Editing a minibinder against mouse interleukin-1 alpha

Target, mouse interleukin-1 alpha: SAPYTYQSDLRYKLMKLVRQKFVMNDSLNQTIYQDVDKHYLSTTWLNDLQQEVKFDMYAYSSGGDDSKYPVTLKISDSQLFVSAQGEDQPVLLKELPETPKLITGSETDLIFFWKSINSKNYFTSAAYPELFIATKEQSRVHLARGLPSMTDFQIS

Starting binder: NQEERIARLRKRLRKLQQELQQLLERIKREGGKPTPSEEEEIENLQIFIELVREELEEEIEELEASQ

Here is the predicted structure of the unmutated complex.
Amino acid sequence: SAPYTYQSDLRYKLMKLVRQKFVMNDSLNQTIYQDVDKHYLSTTWLNDLQQEVKFDMYAYSSGGDDSKYPVTLKISDSQLFVSAQGEDQPVLLKELPETPKLITGSETDLIFFWKSINSKNYFTSAAYPELFIATKEQSRVHLARGLPSMTDFQIS
Amino acid sequence: NQEERIARLRKRLRKLQQELQQLLERIKREGGKPTPSEEEEIENLQIFIELVREELEEEIEELEASQ
């Protein structure tokens, strides 16, 4: 028989929109914008703010793991959701017909665990544990364990 | 089980409320005006408290309905 896996029991039920039309700035004072390849996100310096994307954050219930704040991140005024793809892989913008009411199984790439410590925000991947949404100098937003990538953000 | 989850949610709610209270008391001692960073921290704590309260209320309602 197949062994029990933690991932197969994870169910994320939509709770509510908790933040709307916010920007994310990394600790290098970069902001996030949609790449020329519109399936990806990139970083640039704050002084070019007309290119920045705004995000909406939807909170989900953790289905039993109450120490985490599961969220999805969507580009405002769109149906493009941030999707984890793996270690050192750029995040992908996936177009969905609507905000998912229930996320399970293979859709877990959309779930990030939001953690806030001393006004710094971190987003770990549910699909790729120990990996964070991360940035480097003027590069695509991706998943990483930490340095040399930056993993902390200011949200405004 | 539901009773264990309710207990964990209550503990987490209490911890979050304590963190917010401690931050507000520190701001009061320092002149009563939060910095932009402190404003973000307050807002995040308030969101977390709201989310935990809603989960807690839902779990309590489910437990009461099952009895």

All structures and binding outcomes here are predicted by computation, and none is measured in an experiment.

Step 1. Problem: The starting binder is the first template, the best design so far. Its Arg12 hydrogen bonds to target Asp66 and Tyr69, and its Leu51 rests against target Met15, Lys16, Val18 and Ala59. What happens with serine in place of Arg12 and methionine in place of Leu51? Solution: The pair is predicted to be harmful, so the template stays. Serine only grazes Tyr69, while methionine trades Lys16 and Val18 for Tyr69. Either change could be responsible.

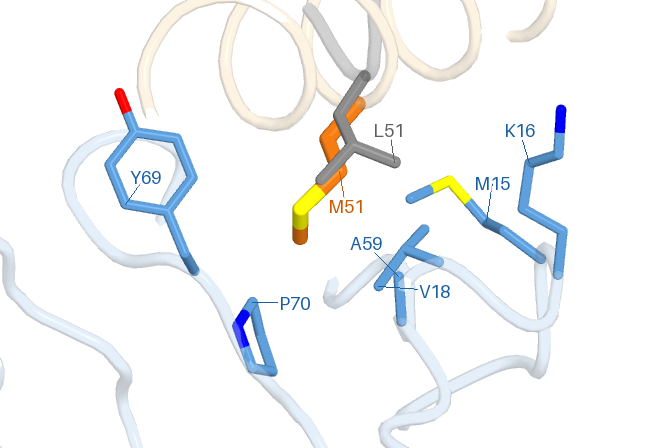
Methionine (orange, new) in place of Leu51 (gray, old), with target Met15, Lys16, Val18 and Tyr69 in blue. These views use one predicted model apiece and draw its polar contacts as dashes; a bond that most other predictions lack is treated as absent in the text.

Step 2. Problem: Binder Asn1 has no steady partner, and Ser37 hydrogen bonds to target Ser119. What about serine in place of Asn1 and aspartate in place of Ser37? Solution: These edits are predicted to be harmless but bring no gain, so neither is kept. Ser1 remains free, and Asp37 bonds to Ser119 through its own backbone, which may explain the tolerance.

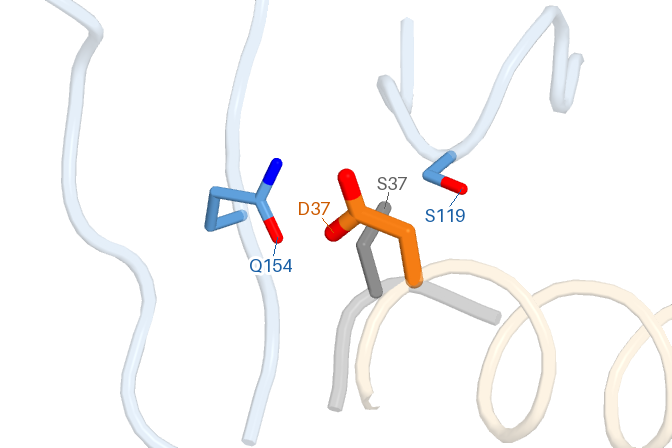
Aspartate in place of Ser37, near target Ser119 and Gln154.

Step 3. Problem: Binder Arg12 bonds to target Asp66 and Tyr69, Glu25 lacks a partner, and Glu50 forms a salt bridge with target Lys16. What follows from isoleucine in place of Arg12, alanine in place of Glu25 and aspartate in place of Glu50? Solution: The set is predicted to be harmless, and the template stands. Isoleucine lies along target Gly64 to Asp66, while the shorter aspartate loses Lys16. The new loop contacts may offset the lost bonds.

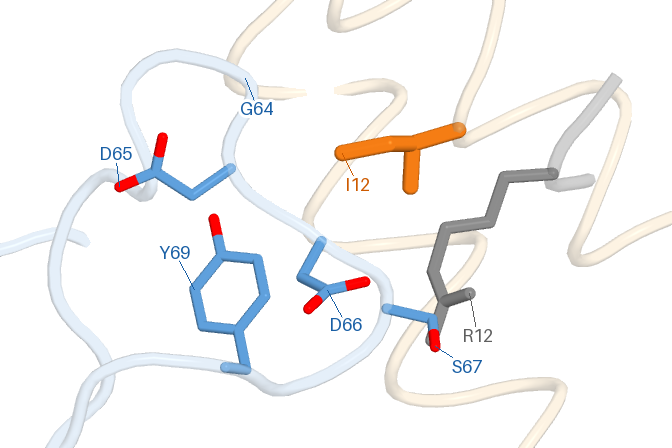
Isoleucine in place of Arg12, beside target Gly64 to Ser67 and Tyr69.

Step 4. Problem: Binder Glu40 hydrogen bonds to target Asn121 and the Ile155 backbone, and Val52 grazes target Tyr69. How do phenylalanine in place of Glu40 and isoleucine in place of Val52 fare? Solution: They are predicted to be very harmful and are dropped. The binder cannot be placed reliably, so contacts offer no explanation.

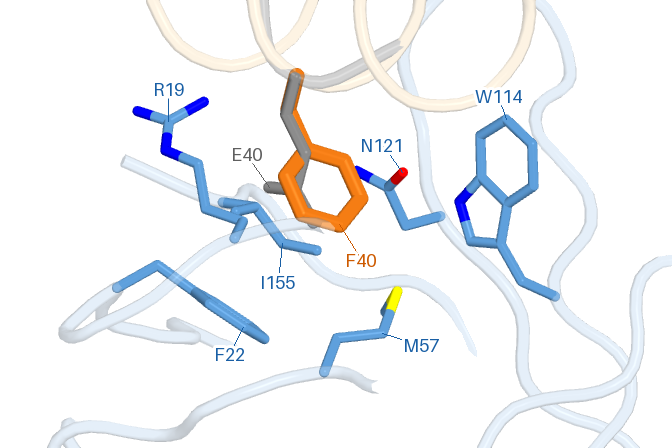
Phenylalanine in place of Glu40, with the old binder overlaid on the new pose near target Arg19, Trp114 and Asn121.

Step 5. Problem: Binder Arg5 skims the target loop around Gly64, and Glu54 pairs with target Lys16. What comes of isoleucine in place of Arg5 and tryptophan in place of Glu54? Solution: The change is predicted to be neutral and is not kept. Isoleucine meets Gly64 and tryptophan leans on target Met15, so nonpolar contact perhaps compensates for the missing salt bridge.

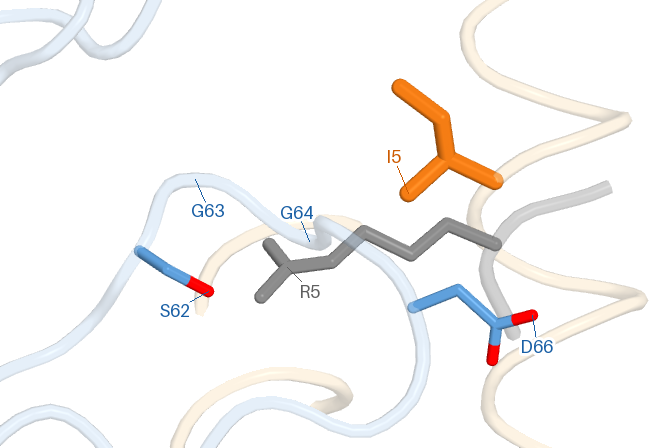
Isoleucine in place of Arg5, near target Ser62, Gly63, Gly64 and Asp66.

Step 6. Problem: Binder Ile47 sits against target Val18 and Trp114, Val52 grazes target Tyr69, and Glu54 pairs with target Lys16. What about tryptophan in place of both Ile47 and Glu54, with leucine in place of Val52? Solution: This is predicted to be very harmful, leaving the template unchanged. Trp47 keeps Val18 but loses Trp114, Leu52 makes only faint contact, and Trp54 touches target Met15 and Lys16. Since step 5 tolerates Trp54, added bulk at 47 or 52 is the likelier cause.

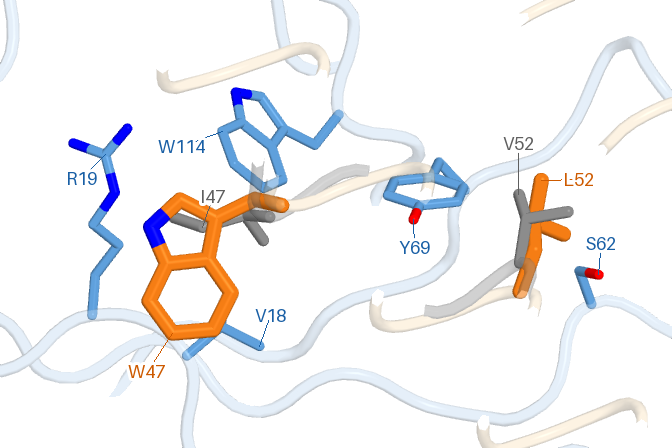
Tryptophan in place of Ile47 and leucine in place of Val52, with target Val18, Tyr69 and Trp114.

Step 7. Problem: Binder Arg12 contacts target Asp66, Ser67 and Tyr69, while Gln22 has no steady partner. Do isoleucine in place of Arg12 and aspartate in place of Gln22 matter? Solution: They are predicted to be harmless, without displacing the template. Isoleucine touches target Gly64, Asp66 and Ser67, and Asp22 stays free. This loop seems to accept close packing in exchange for hydrogen bonds.

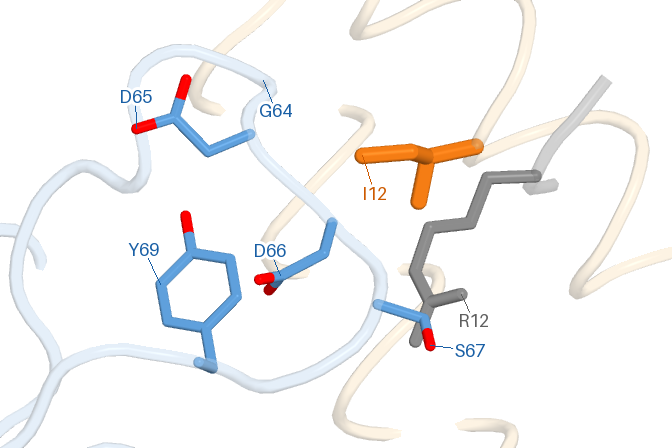
Isoleucine in place of Arg12, with target Gly64, Asp66 and Ser67.

Step 8. Problem: Binder Asn44 hydrogen bonds to target Arg19, Ser116 and Asn121 and rests on Trp114, while binder Val52 grazes target Tyr69. What do tryptophan in place of Asn44 and isoleucine in place of Val52 do? Solution: The pair is predicted to be severely harmful and is discarded. No dependable bound arrangement emerges. A large ring probably cannot reproduce the small amide's bonds, but Ile52, shared with step 4, may also contribute.

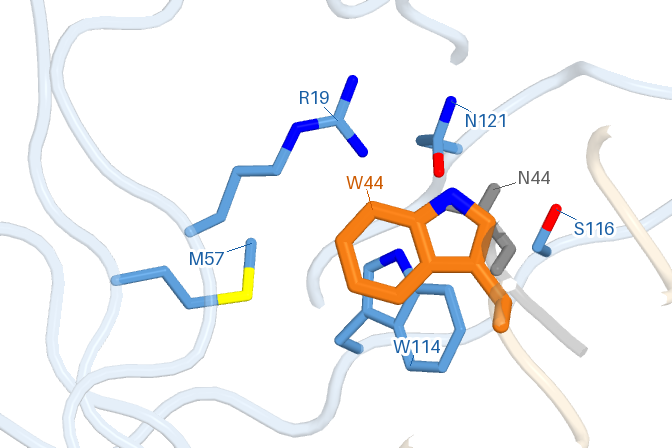
Tryptophan in place of Asn44, with target Arg19, Trp114, Ser116 and Asn121.

Step 9. Problem: Binder Arg12 bonds to target Asp66 and Tyr69, Ser37 to target Ser119, and Glu40 to target Asn121 and Ile155. What results from isoleucine in place of Arg12, aspartate in place of Ser37 and asparagine in place of Glu40? Solution: The trio is predicted to be neutral and is not adopted. Isoleucine meets target Gly64 and Asp66, while Asp37 and Asn40 only brush the surface, suggesting that the bonds at 37 and 40 are dispensable here.

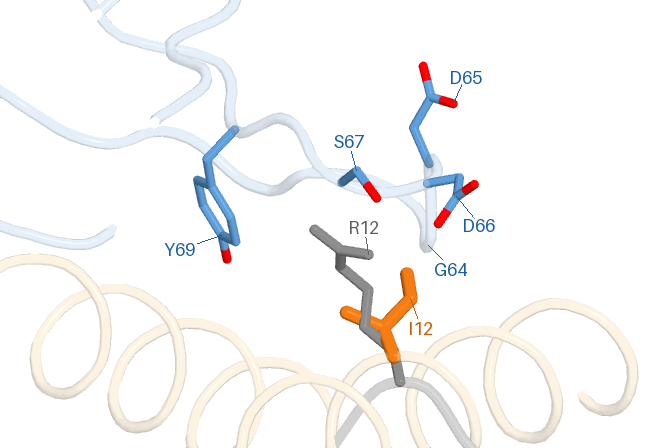
Isoleucine in place of Arg12, near target Gly64, Asp66 and Tyr69.

Step 10. Problem: Binder Arg8 forms a salt bridge with target Asp66, and Ser37 bonds to target Ser119. How about tyrosine in place of Arg8 and glutamine in place of Ser37? Solution: These edits are predicted to be harmful and are left behind. Tyrosine hydrogen bonds to target Gly64 and Asp66, and Gln37 holds Ser119 through its own backbone. Binder Arg12, however, loses target Ser67 and Tyr69. The new bonds may not repay that loss and the missing charge pair.

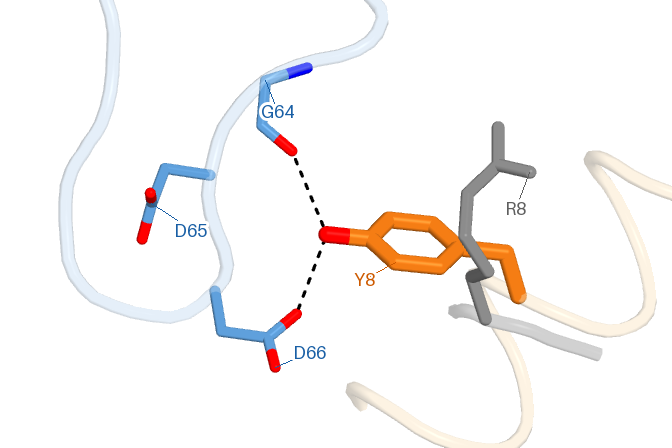
Tyrosine in place of Arg8, beside target Gly64, Asp65 and Asp66.

Step 11. Problem: Binder Glu41 hardly reaches target Asn118 and Ser119, and Val52 grazes target Tyr69. What happens with aspartate in place of Glu41 and lysine in place of Val52? Solution: The pair is predicted to be helpful and enters the template. Aspartate touches Asn118 and hydrogen bonds to both the side chain and backbone of Ser119. Lysine lies against Tyr69 and bonds to the target backbone at Asp66 and Lys68, as suits a long chain tipped with an amine. Filling out two marginal contacts probably helps, though neither edit is tested alone.

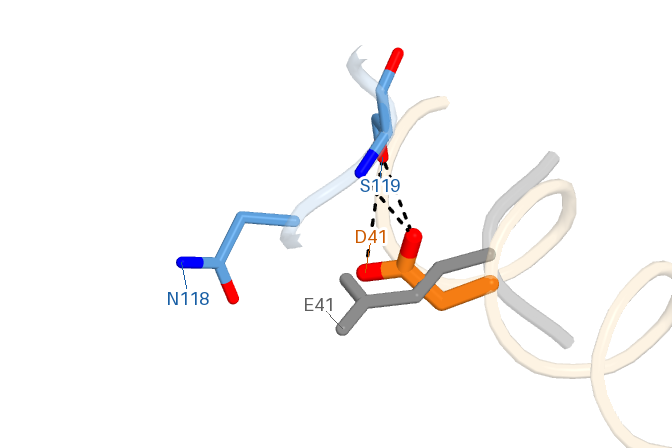
Aspartate in place of Glu41, with target Asn118 and Ser119.

Step 12. Problem: Binder Ser37 bonds to target Ser119, and Glu55 rests on target Met15 and Ser61, close to the similarly charged Asp66. What about aspartate in place of Ser37 and isoleucine in place of Glu55? Solution: Together they are predicted to be slightly helpful, and both carry forward. Asp37 retains a backbone bond to Ser119, and isoleucine keeps Met15 and Ser61. Since Asp37 brings no gain in earlier combinations, relief of charge repulsion at 55 is the likelier reason.

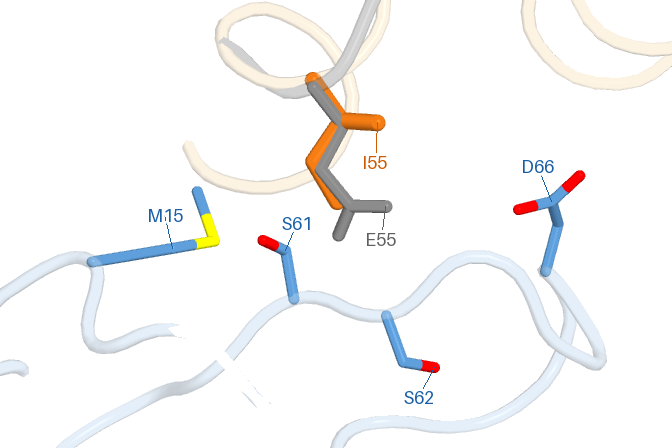
Isoleucine in place of Glu55, near target Met15, Ser61 and Asp66.

Step 13. Problem: Binder Glu38 and Leu63 make no lasting target contact. What is the effect of glutamine in place of Glu38 and tyrosine in place of Leu63? Solution: The edits are predicted to be harmless, and the template stays. Neither new residue engages the target, which probably explains the indifference.

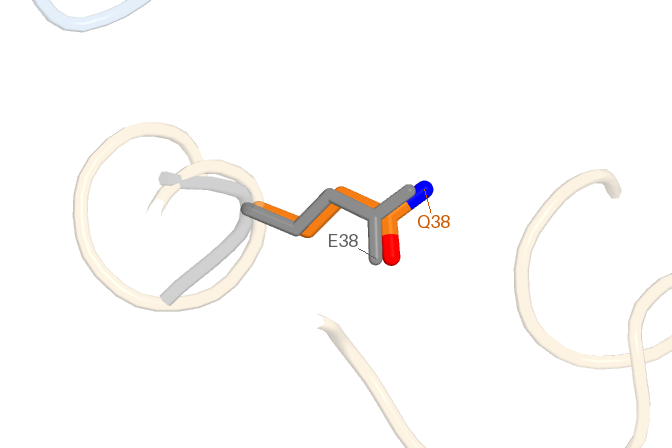
Glutamine in place of Glu38, with no target residue near enough to draw.

Step 14. Problem: In the current template, Glu40 pairs with target Arg19, and Phe48 nestles against target Tyr69, Trp114 and Ser116. How do tryptophan in place of Glu40 and aspartate in place of Phe48 fare? Solution: They are predicted to be harmful and are rejected. Tryptophan touches target Arg19, Ile155 and Ser156, while aspartate retains only Tyr69. A small charged group probably suits this aromatic patch poorly, although the bulk at 40 may also cost something.

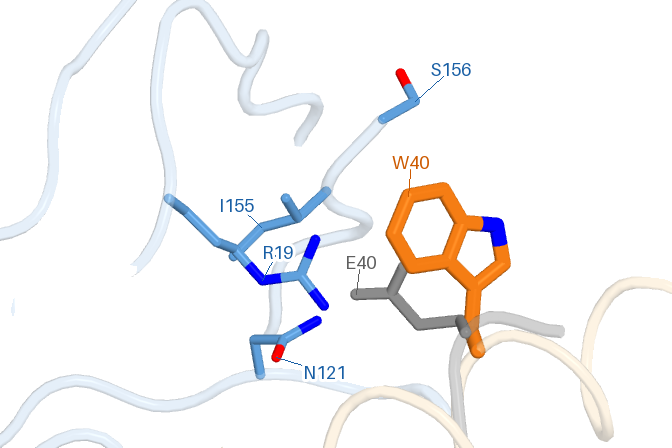
Tryptophan in place of Glu40, with target Arg19, Asn121, Ile155 and Ser156.

Step 15. Problem: Binder Arg5 bonds to target Ser62 and Asp66, while Glu40 and Glu43 both pair with target Arg19. What follows from asparagine in place of Arg5, phenylalanine in place of Glu40 and tryptophan in place of Glu43? Solution: The set is predicted to be very harmful, so the template holds. Asn5 loses steady contact, and both rings lean on Arg19 without balancing its charge. Removing three salt bridges at once is a plausible cause.

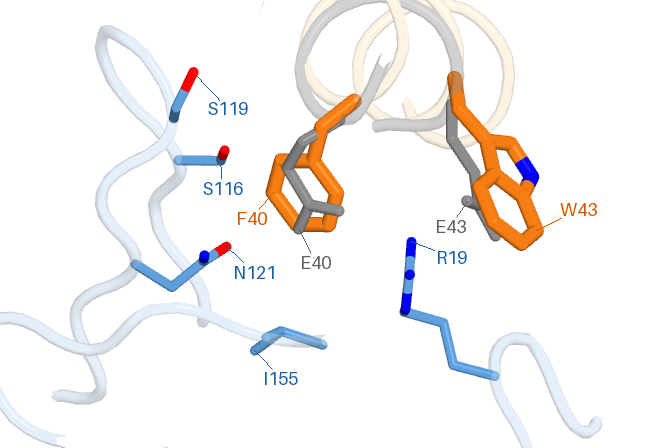
Phenylalanine in place of Glu40 and tryptophan in place of Glu43, near target Arg19, Asn121 and Ile155.

Step 16. Problem: Binder Asn1 is free, and Glu40 pairs with target Arg19. What do serine in place of Asn1 and glutamine in place of Glu40 change? Solution: The pair is predicted to be neutral and is not retained. Ser1 stays free, while glutamine hydrogen bonds to Arg19 and the target's Ile155 backbone, apparently making up for the salt bridge.

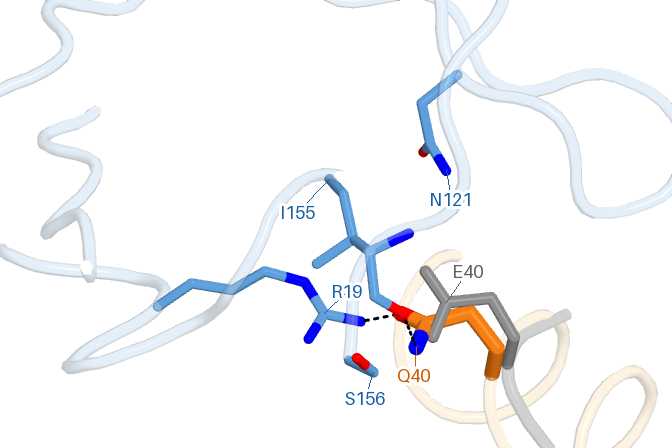
Glutamine in place of Glu40, beside target Arg19, Asn121 and Ile155.

Step 17. Problem: Binder Arg12 now rests on target Ser67, Lys15 has no steady partner, and Glu40 pairs with target Arg19. What comes of isoleucine in place of Arg12, glycine in place of Lys15 and glutamine in place of Glu40? Solution: The combination is predicted to be slightly helpful and becomes the template. Isoleucine meets target Asp66, glycine stays free, and glutamine bonds to target Asn121 and the Ile155 backbone. Ile12 and Gln40 each appear in neutral steps, so the small gain may depend on their context.

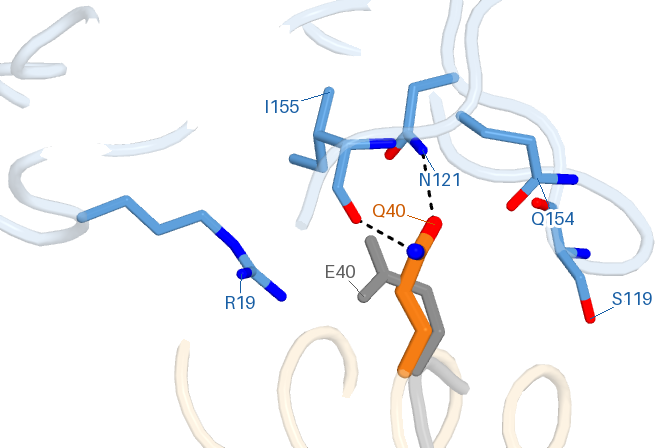
Glutamine in place of Glu40, with target Arg19, Ser119, Asn121 and Ile155.

Step 18. Problem: Binder Glu38 is free, while Glu54 touches target Met15 and pairs with Lys16. What about glutamine in place of Glu38 and threonine in place of Glu54? Solution: This is predicted to be harmless, with the template unchanged. Gln38 remains free and threonine keeps only Met15. The bridge seems expendable, perhaps because binder Glu50 also pairs with Lys16.

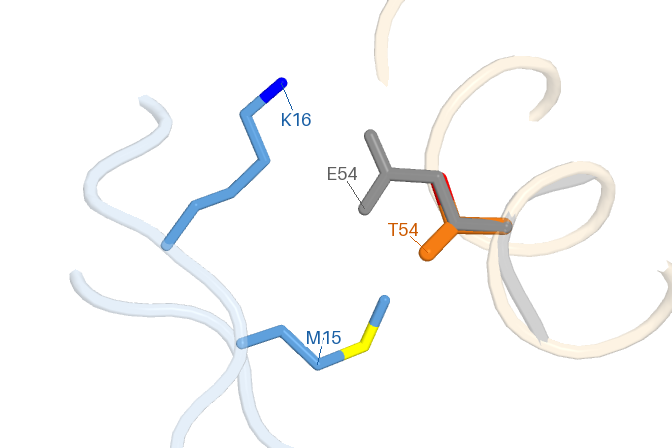
Threonine in place of Glu54, near target Met15 and Lys16.

Step 19. Problem: Binder Gln40 bonds to target Asn121 and Ile155, and Phe48 contacts target Tyr69, Trp114 and Ser116. What happens with isoleucine in place of Gln40 and methionine in place of Phe48? Solution: The edits are predicted to be neutral and are not kept. Isoleucine only brushes target Arg19 and Ile155, while methionine still reaches Tyr69 and Trp114. A flexible nonpolar chain can apparently stand in for the ring.

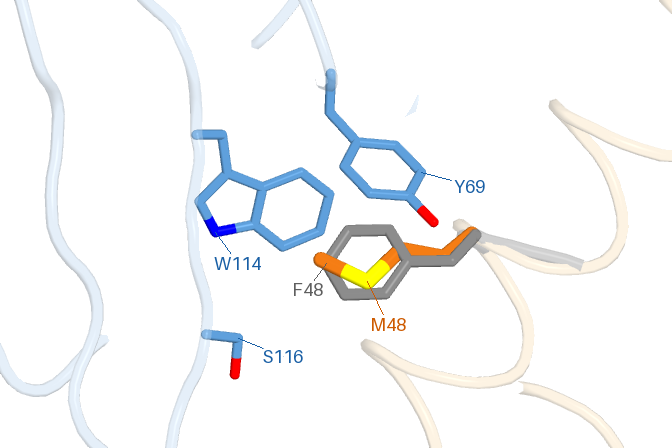
Methionine in place of Phe48, with target Tyr69, Trp114 and Ser116.

The best design is the template from step 17, which carries Ile12, Gly15, Asp37, Gln40, Asp41, Lys52 and Ile55. It is predicted to be far better than the start, and its interface is modelled with confidence.

Final binder: NQEERIARLRKILRGLQQELQQLLERIKREGGKPTPDEEQDIENLQIFIELKREILEEEIEELEASQ

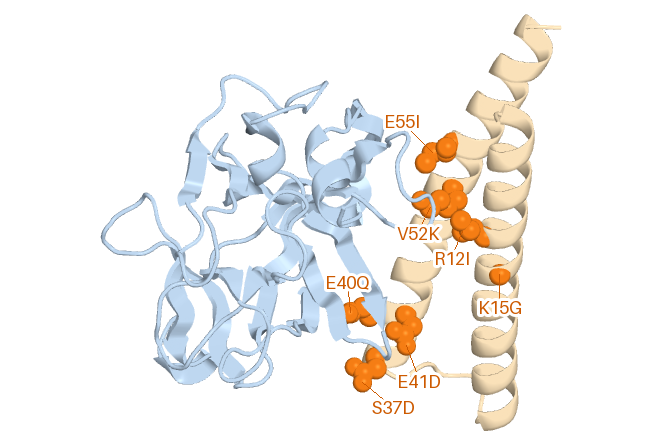
The final complex, with the target pale blue, the binder pale orange and side chains that differ from the start as orange spheres.

The predictions favor a nonpolar center on the binder's second helix. Ile47, Phe48, Leu51 and Ile55 cover target Met15, Val18, Ala59, Tyr69 and Trp114, and methionine is tolerated at 48. Around this center, they favor polar side chains of suitable reach: Asn44 for target Arg19, Ser116 and Asn121, Asp41 for target Ser119, and Lys52 for the target backbone at Asp66 and Lys68.

Complementary charges line the edges. Binder Arg5 and Arg8 meet target Asp66, while binder Glu43, Glu50 and Glu54 meet target Arg19 or Lys16, though individual bridges can often be spared. Binder positions 12, 37 and 40 accept several side chains.

The predictions disfavor designs with aromatic rings at binder position 40, tryptophan at 44 or 47, aspartate at 48, or isoleucine or leucine at 52, and they lean slightly against a negative charge at 55. Because every step combines edits, each of these preferences is an inference.